Designing a minibinder against an isochorismatase-like protein

The starting design is a 74-residue helical minibinder, modelled against an isochorismatase-like domain-containing protein from Paracoccaceae.

Target: MSTKPWLFLIDLQPAFSSAESPWFTPGTDALYARLRPLVAAFGERVLFSRFVPPEGPPEGSWAPYYADWPFALSAPAGLWALDEDWAGGRSIAAHTFGKWTPEAKGILGAAEEIVIGGVATECCVMNTVLAALDDARQVCLLSDGCAGSTAEAHDGAIALMGLRAPQIRFSTIDEALARA

Starting design: DEEVRELQELLLDIVEREAPEYDLGTLKRIAYQIWNRAMKELGYSVEDSDARWWEFAKELVRKYRRVRRRHARR

Backbone model:
Amino acid sequence: MSTKPWLFLIDLQPAFSSAESPWFTPGTDALYARLRPLVAAFGERVLFSRFVPPEGPPEGSWAPYYADWPFALSAPAGLWALDEDWAGGRSIAAHTFGKWTPEAKGILGAAEEIVIGGVATECCVMNTVLAALDDARQVCLLSDGCAGSTAEAHDGAIALMGLRAPQIRFSTIDEALARA
Amino acid sequence: DEEVRELQELLLDIVEREAPEYDLGTLKRIAYQIWNRAMKELGYSVEDSDARWWEFAKELVRKYRRVRRRHARR
């Protein structure tokens, strides 16, 4: 089993990329354009995550959350597939913001470093990063490979995650391409 | 329905006013929260309200883009 780094891309789905979606994340068009060559270069060492709503009634603190966002419980299933750019990519799904799940860990295996990007920087990306760090994994966060719900939220999340150095380091997509 | 149309015009007016200063993500989230609350008060089911949102959202996005293009030319 290779210890080469893996690329883990968080929630690249129509729910966050479609301009009509209540959860639209600005900048996904430009982000996707930057990520395409990186995905190609990593080849089989790419994992995607998908946020999916619960099949039954939301439980606990999710109940008031979905009361604010009922569209997500009634949305067409296509909203939760990978965007067309990533069709056929290997993915895991979770009902939670964080995507550091047992299935993801099994797939990422012995990778020496997890290269992370995706959306939203301050939510699903950050929750995934912090969980991976607590699981003793080395993370490389793509500084130009994430998009947040706002510039302020994105910048704040980057700053907070940076406090976890040296468990986390930052890279541009171009630098990651050189190392793919 | 006249009341839904009035809600739609209110949201489009907000976009006309605020699009120069705020990105689409911010305005979309605010507009949906206003929409969701107002449609509930008008007695619409979640399902019917959300179906109507998806149609209206197309118009809201077009309005945002038009205002941004106008603003960029200044």
């Amino acid at each position: 089993m290779s210890t080469k780094p893996w690329l883990f891309l968080i929630d690249l789905q129509p729910a966050f990329s479609s301009a009509e979606s209540p959860w639209f994340t600005p900048g996904t068009d430009a982000l996707y354009a930057r990520l395409r060559p990186l995905v190609a270069a990593f080849g089989e060492r790419v994992l995607f995550s998908r946020f999916v709503p619960p099949e039954g009634p939301p439980e606990g603190s999710w109940a008031p959350y979905y009361a604010d966002w009922p569209f997500a419980l009634s949305a067409p299933a296509g909203l939760w597939a990978l965007d067309e750019d990533w069709a056929g990519g290997r993915s895991i799904a979770a009902h939670t913001f964080g995507k550091w799940t047992p299935e993801a860990k099994g797939i990422l295996g012995a990778a020496e470093e997890i290269v992370i990007g995706g959306v939203a920087t301050e939510c699903c990306v950050m929750n995934t990063v912090l969980a991976a760090l607590d699981d003793a994994r080395q993370v490389c966060l793509l500084s130009d490979g994430c998009a947040g719900s706002t510039a302020e939220a994105h910048d704040g999340a980057i700053a907070l995650m940076g406090l976890r150095a040296p468990q986390i380091r930052f890279s541009t997509i171009d630098e990651a391409l050189a190392r793919a | 329905d006249e009341e839904v149309r009035e809600l739609q015009e209110l949201l489009l007016d907000i976009v006309e006013r605020e699009a120069p200063e705020y990105d689409l993500g911010t305005l979309k989230r605010i507009a949906y929260q206003i929409w969701n609350r107002a449609m509930k008060e008008l007695g619409y089911s979640v399902e019917d309200s959300d179906a109507r949102w998806w149609e209206f959202a197309k118009e809201l996005v077009r309005k945002y883009r038009r205002v941004r293009r106008r603003h960029a030319r200044r």

The binder's second and third helices lie against the target's loop around A19 to P26 and its stretch from W69 to L79. Binder Y32 rests against target P22, W69, P70 and F71, while binder W53 and W54 flank target P22. All structures and outcomes here are computed predictions, with no experimental test behind them. Substitutions always refer to the binder.

1. Q: Is the W54F variant predicted to bind worse than the starting design? A: Yes, far worse. W54, in helix 3, spans target E20, S21, P22, F71 and L79, and with phenylalanine the binder has no reliable modelled placement. The smaller ring probably cannot cover this broad patch.

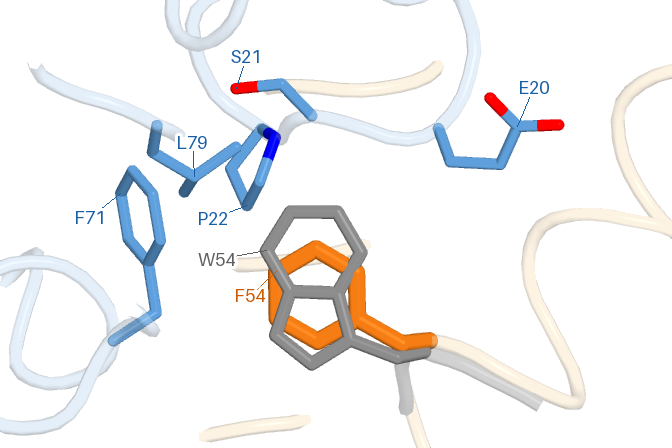
W54F beside target E20, S21, P22, F71 and L79, with the old side chain gray, the new one orange and target residues blue. Only one of the repeated predictions is pictured each time, with dashes for its possible hydrogen bonds; only those that persist from model to model count as bonds in the text.

2. Q: True or false: compared with the starting design, D23N changes predicted binding very little. A: False; it improves. This loop residue keeps its contact with target P26 and gains a hydrogen bond to the backbone of target S149. Unlike aspartate, asparagine can donate a hydrogen bond, which may explain the gain. D23N is carried forward.

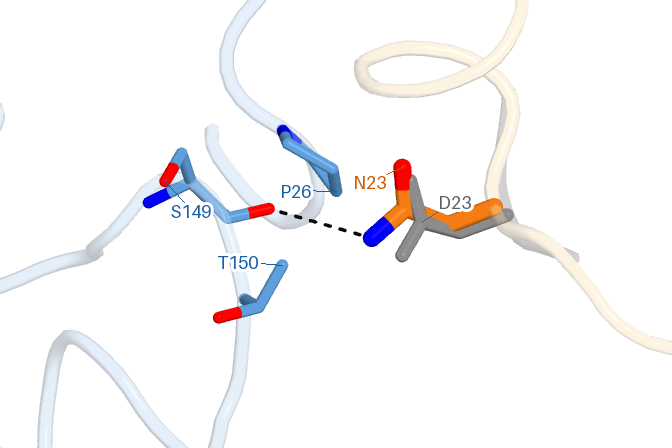
D23N with target P26, S149 and T150.

3. Q: How does predicted affinity change when W54F is added to the D23N design? A: It falls sharply. Replacing the tryptophan that reaches from target E20 to L79 again leaves the binding position uncertain, so N23 does not compensate.

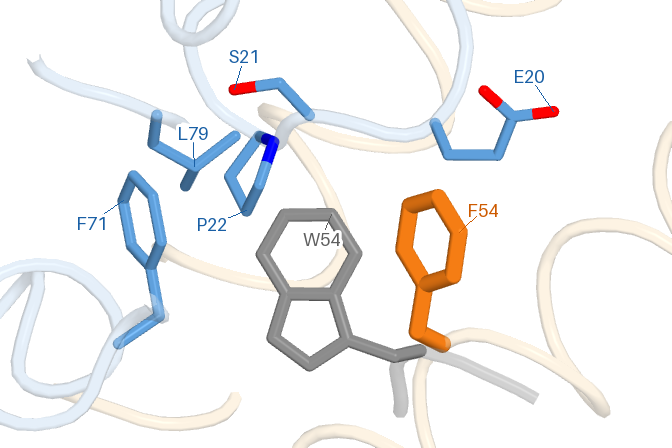
W54F laid onto the earlier design's pose, with target E20, S21, P22, F71 and L79.

4. Q: What is the predicted binding consequence of R29E? A: Decline. Arginine and glutamate both lie against target W69 from helix 2, and binder Q33 gains a hydrogen bond to the target's D68 backbone. The contacts do not explain the loss, though a positive charge may better suit the aromatic ring and the nearby acid.

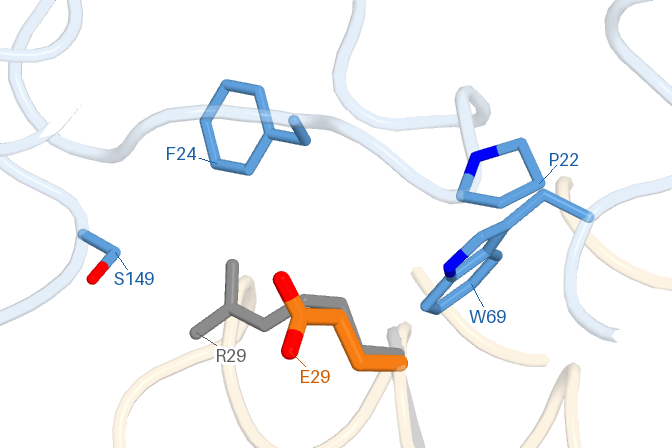
R29E with target P22, F24, W69 and S149.

5. Q: Is Y32M expected to bind worse than the best design so far? A: Yes, much worse. Y32 sits in helix 2 among target P22, W69, P70 and F71 and hydrogen-bonds to the F71 backbone. The methionine variant cannot be placed with confidence, plausibly because it lacks both the ring and the hydroxyl.

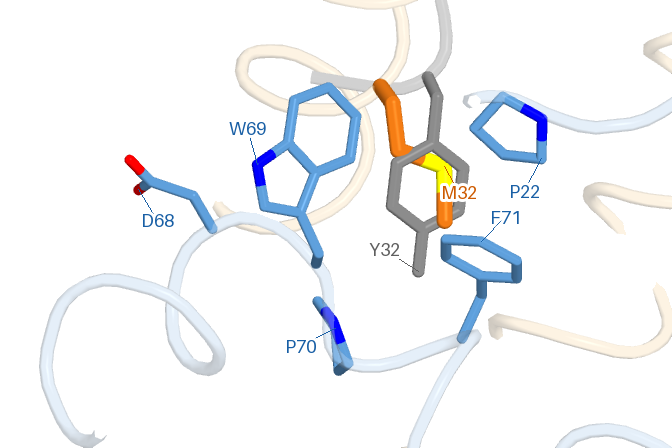
Y32M with target P22, D68, W69, P70 and F71.

6. Q: True or false: L24I makes little difference to predicted binding. A: False; it deteriorates greatly. L24, at the start of helix 2, nestles against target A19 and F24, while the isoleucine variant has no dependable pose. The side chains are the same size, suggesting that shape matters here.

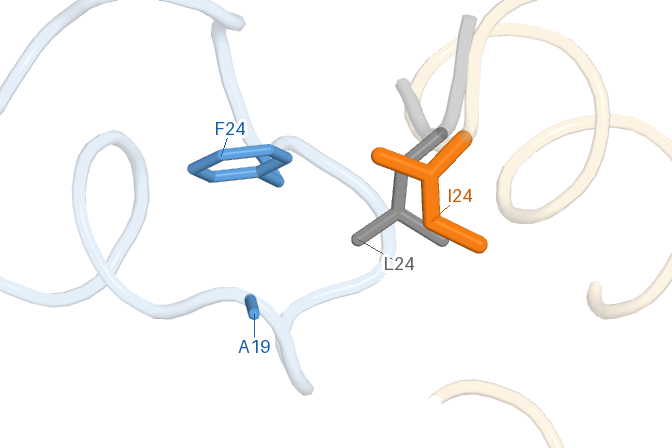
L24I with target A19 and F24.

7. Q: What change in predicted affinity results from A57L? A: It drops steeply. A57, in helix 3, lies against target E20, and with leucine the modelled arrangement becomes unreliable. There is probably too little room for the larger side chain.

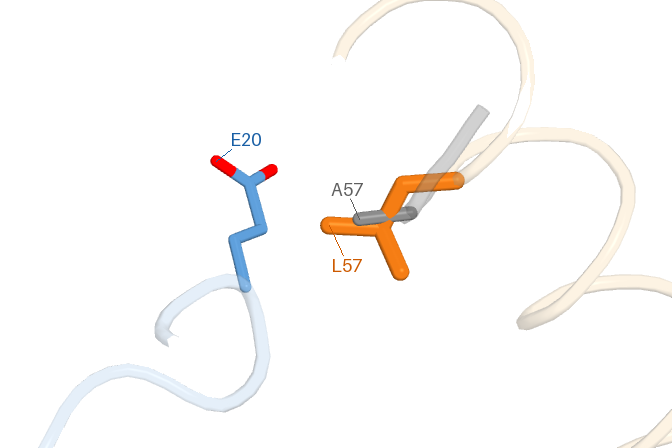
A57L with target E20.

8. Q: What effect does H71V have on predicted binding? A: Negligible. Neither histidine nor valine at the far end of helix 3 makes lasting contact with the target, which fits the outcome. The histidine stays.

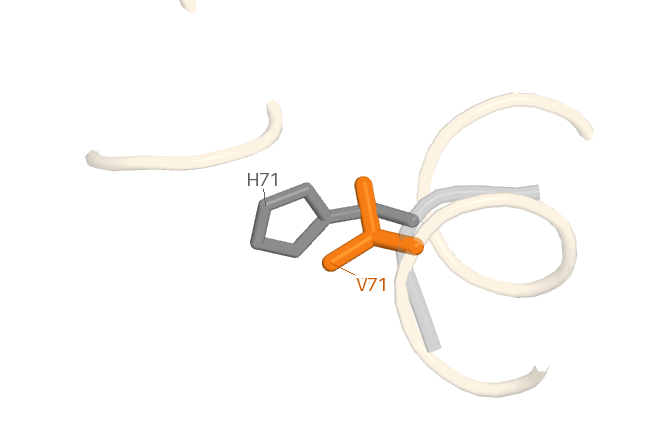
H71V, with no target residue close enough to be drawn.

9. Q: Is K28M predicted to bind worse than the best design so far? A: No, far better. In helix 2, lysine hydrogen-bonds to the target's A19 backbone and touches S21 and P22; methionine instead lies against target E20. The contacts alone do not explain the gain, but an uncharged chain may be cheaper to bury against this loop. K28M joins D23N.

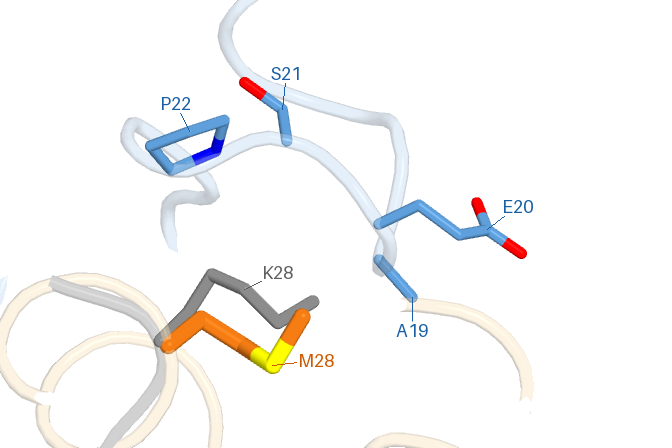
K28M with target A19, E20, S21 and P22.

10. Q: True or false: D50T leaves predicted binding nearly unchanged. A: False; it improves. Threonine in helix 3 gives up aspartate's hydrogen bond to the target's F71 backbone, but still touches F71 and hydrogen-bonds to target S74. A compact, neutral side chain may suit this aromatic neighbor better than a charged one. D50T is kept.

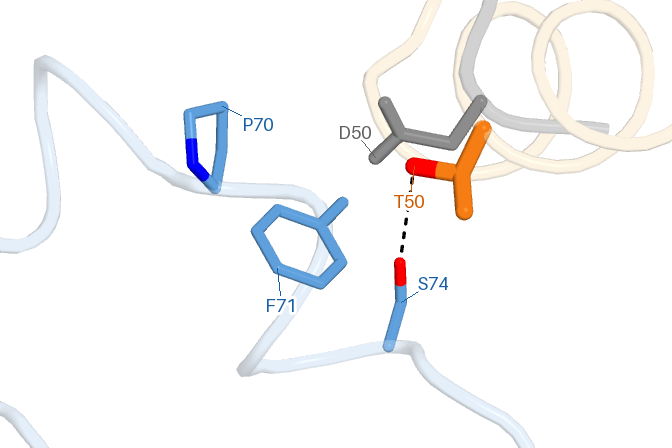
D50T with target P70, F71 and S74.

11. Q: What happens to predicted affinity with R65F? A: It holds about steady. R65, in helix 3, only grazes target A19, and phenylalanine makes no consistent contact. Binder R29 picks up a contact with target W23, without evident benefit. The substitution is not kept.

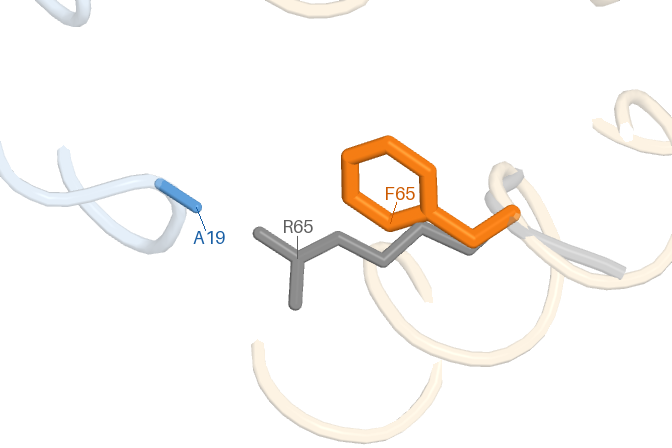
R65F with target A19.

12. Q: Which word describes the predicted binding consequence of N36M? A: Decline. N36, in helix 2, hydrogen-bonds to the target's A67 backbone and rests on P70, whereas methionine only brushes P70. Binder T50 also loses its bond to target S74, although binder Q33 gains one to the D68 backbone. The short amide seems the better match for this polar edge.

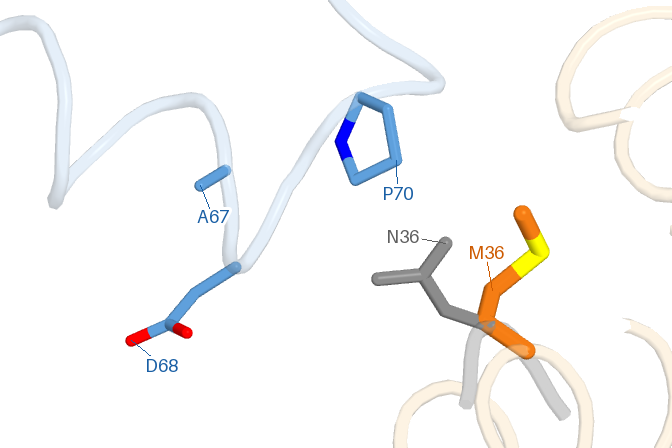
N36M with target A67, D68 and P70.

13. Q: Is N23H expected to bind worse than the best design so far? A: Yes, it is worse. Histidine loses the hydrogen bond to the target's S149 backbone and scarcely reaches P26. Together with the aspartate result, this suggests the loop needs a donor with asparagine's geometry.

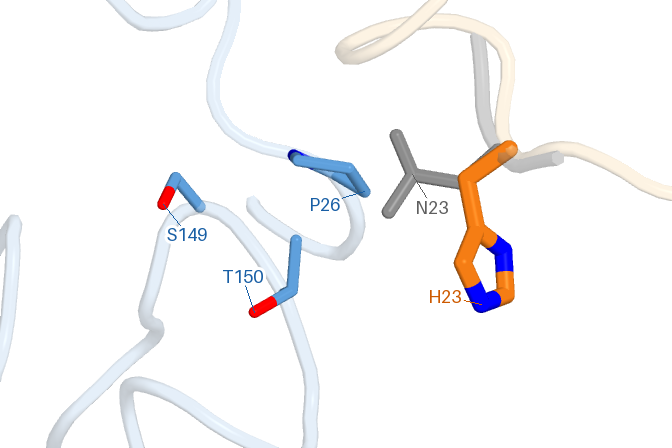
N23H with target P26, S149 and T150.

14. Q: True or false: L24F changes predicted binding very little. A: False; it deteriorates markedly. The new ring touches target A19 and F24, as leucine does, and binder M28 gains contact with target P22. These contacts do not account for the drop; the rigid ring may fit poorly.

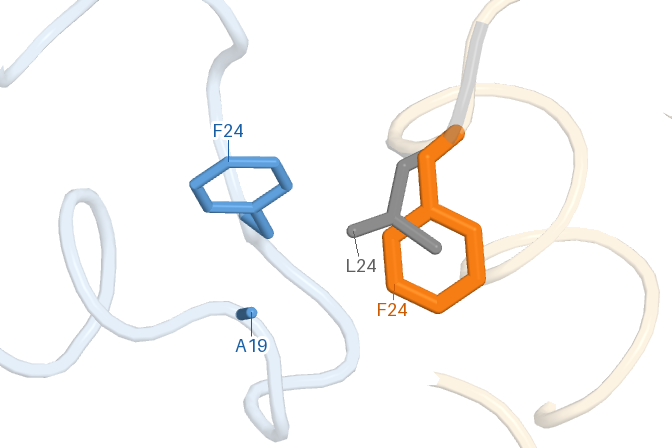
L24F on the binder, with the target's A19 and F24.

15. Q: How does predicted affinity respond to T50Y? A: It falls. Tyrosine keeps contact with target F71 and reaches A75 and P76, but loses the hydrogen bond to S74. Binder W54 comes away from target P22 and F71, while binder Q33 gains a bond to the D68 backbone. The bulky ring may widen its own reach at the tryptophan's expense.

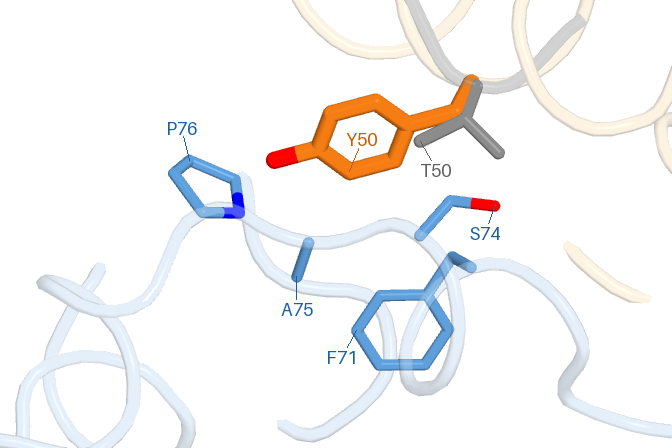
T50Y with target F71, S74, A75 and P76.

16. Q: What does L24K do to predicted binding? A: Decline. Lysine still meets target A19 and F24, so the contacts give no clear reason. A flexible, charged chain probably matches this nonpolar spot less well than leucine.

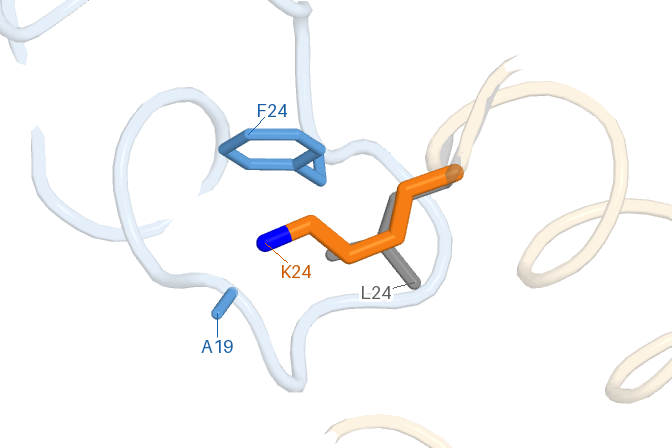
L24K with target A19 and F24.

17. Q: With K28M and D50T now present, is L24I predicted to bind worse than the best design so far? A: Yes, it is worse. This time isoleucine is placed against target F24, but it loses leucine's contact with A19. Branching closer to the backbone may shorten its reach.

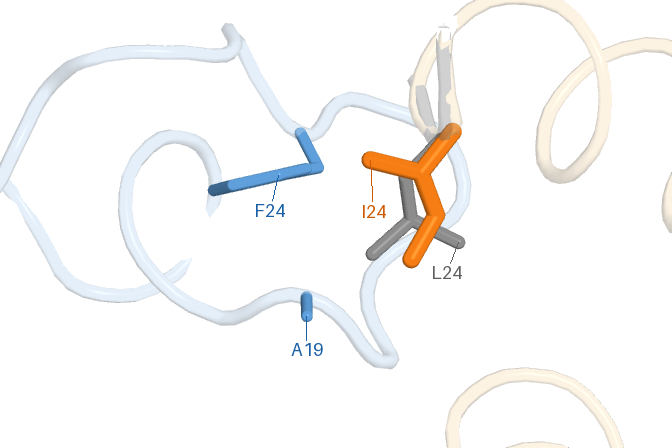
L24I with target A19 and F24.

The best design overall carries D23N/K28M/D50T. It is predicted to bind far better than the starting design, and its interface is modelled with confidence.

Final design: DEEVRELQELLLDIVEREAPEYNLGTLMRIAYQIWNRAMKELGYSVEDSTARWWEFAKELVRKYRRVRRRHARR

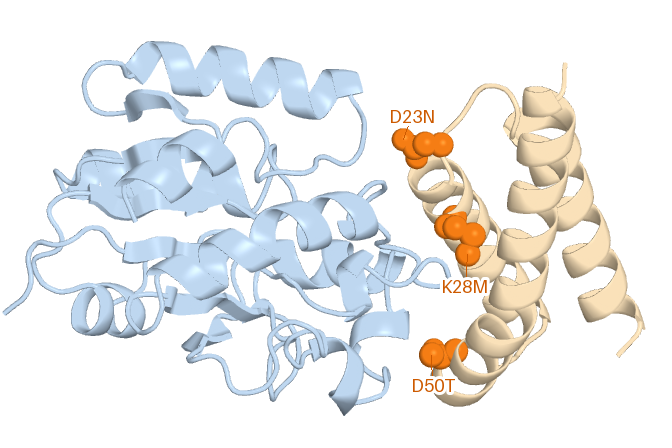
The final complex, with the target pale blue, the binder pale orange and the side chains that differ from the start as orange spheres.

The predictions favor a binder that covers the target's patch around P22 and F71 with large aromatics, Y32 and W54. They favor leucine at binder position 24 against target A19 and F24, and both a small A57 and an uncharged M28 beside target E20. Around this core, they prefer compact, neutral hydrogen-bonding side chains on the binder: N23 for the target's S149 backbone, N36 for its A67 backbone and T50 for S74. Arginine is preferred to glutamate at binder position 29, next to target W69. Binder Q33, V46, W53 and V61 also line the interface but are untested, while positions 65 and 71 appear to matter little.

The changes to avoid, by these predictions, are replacing the aromatics at 32 and 54 with smaller side chains, adding bulk at 23, 36, 50 or 57, and altering leucine's shape or charge at 24.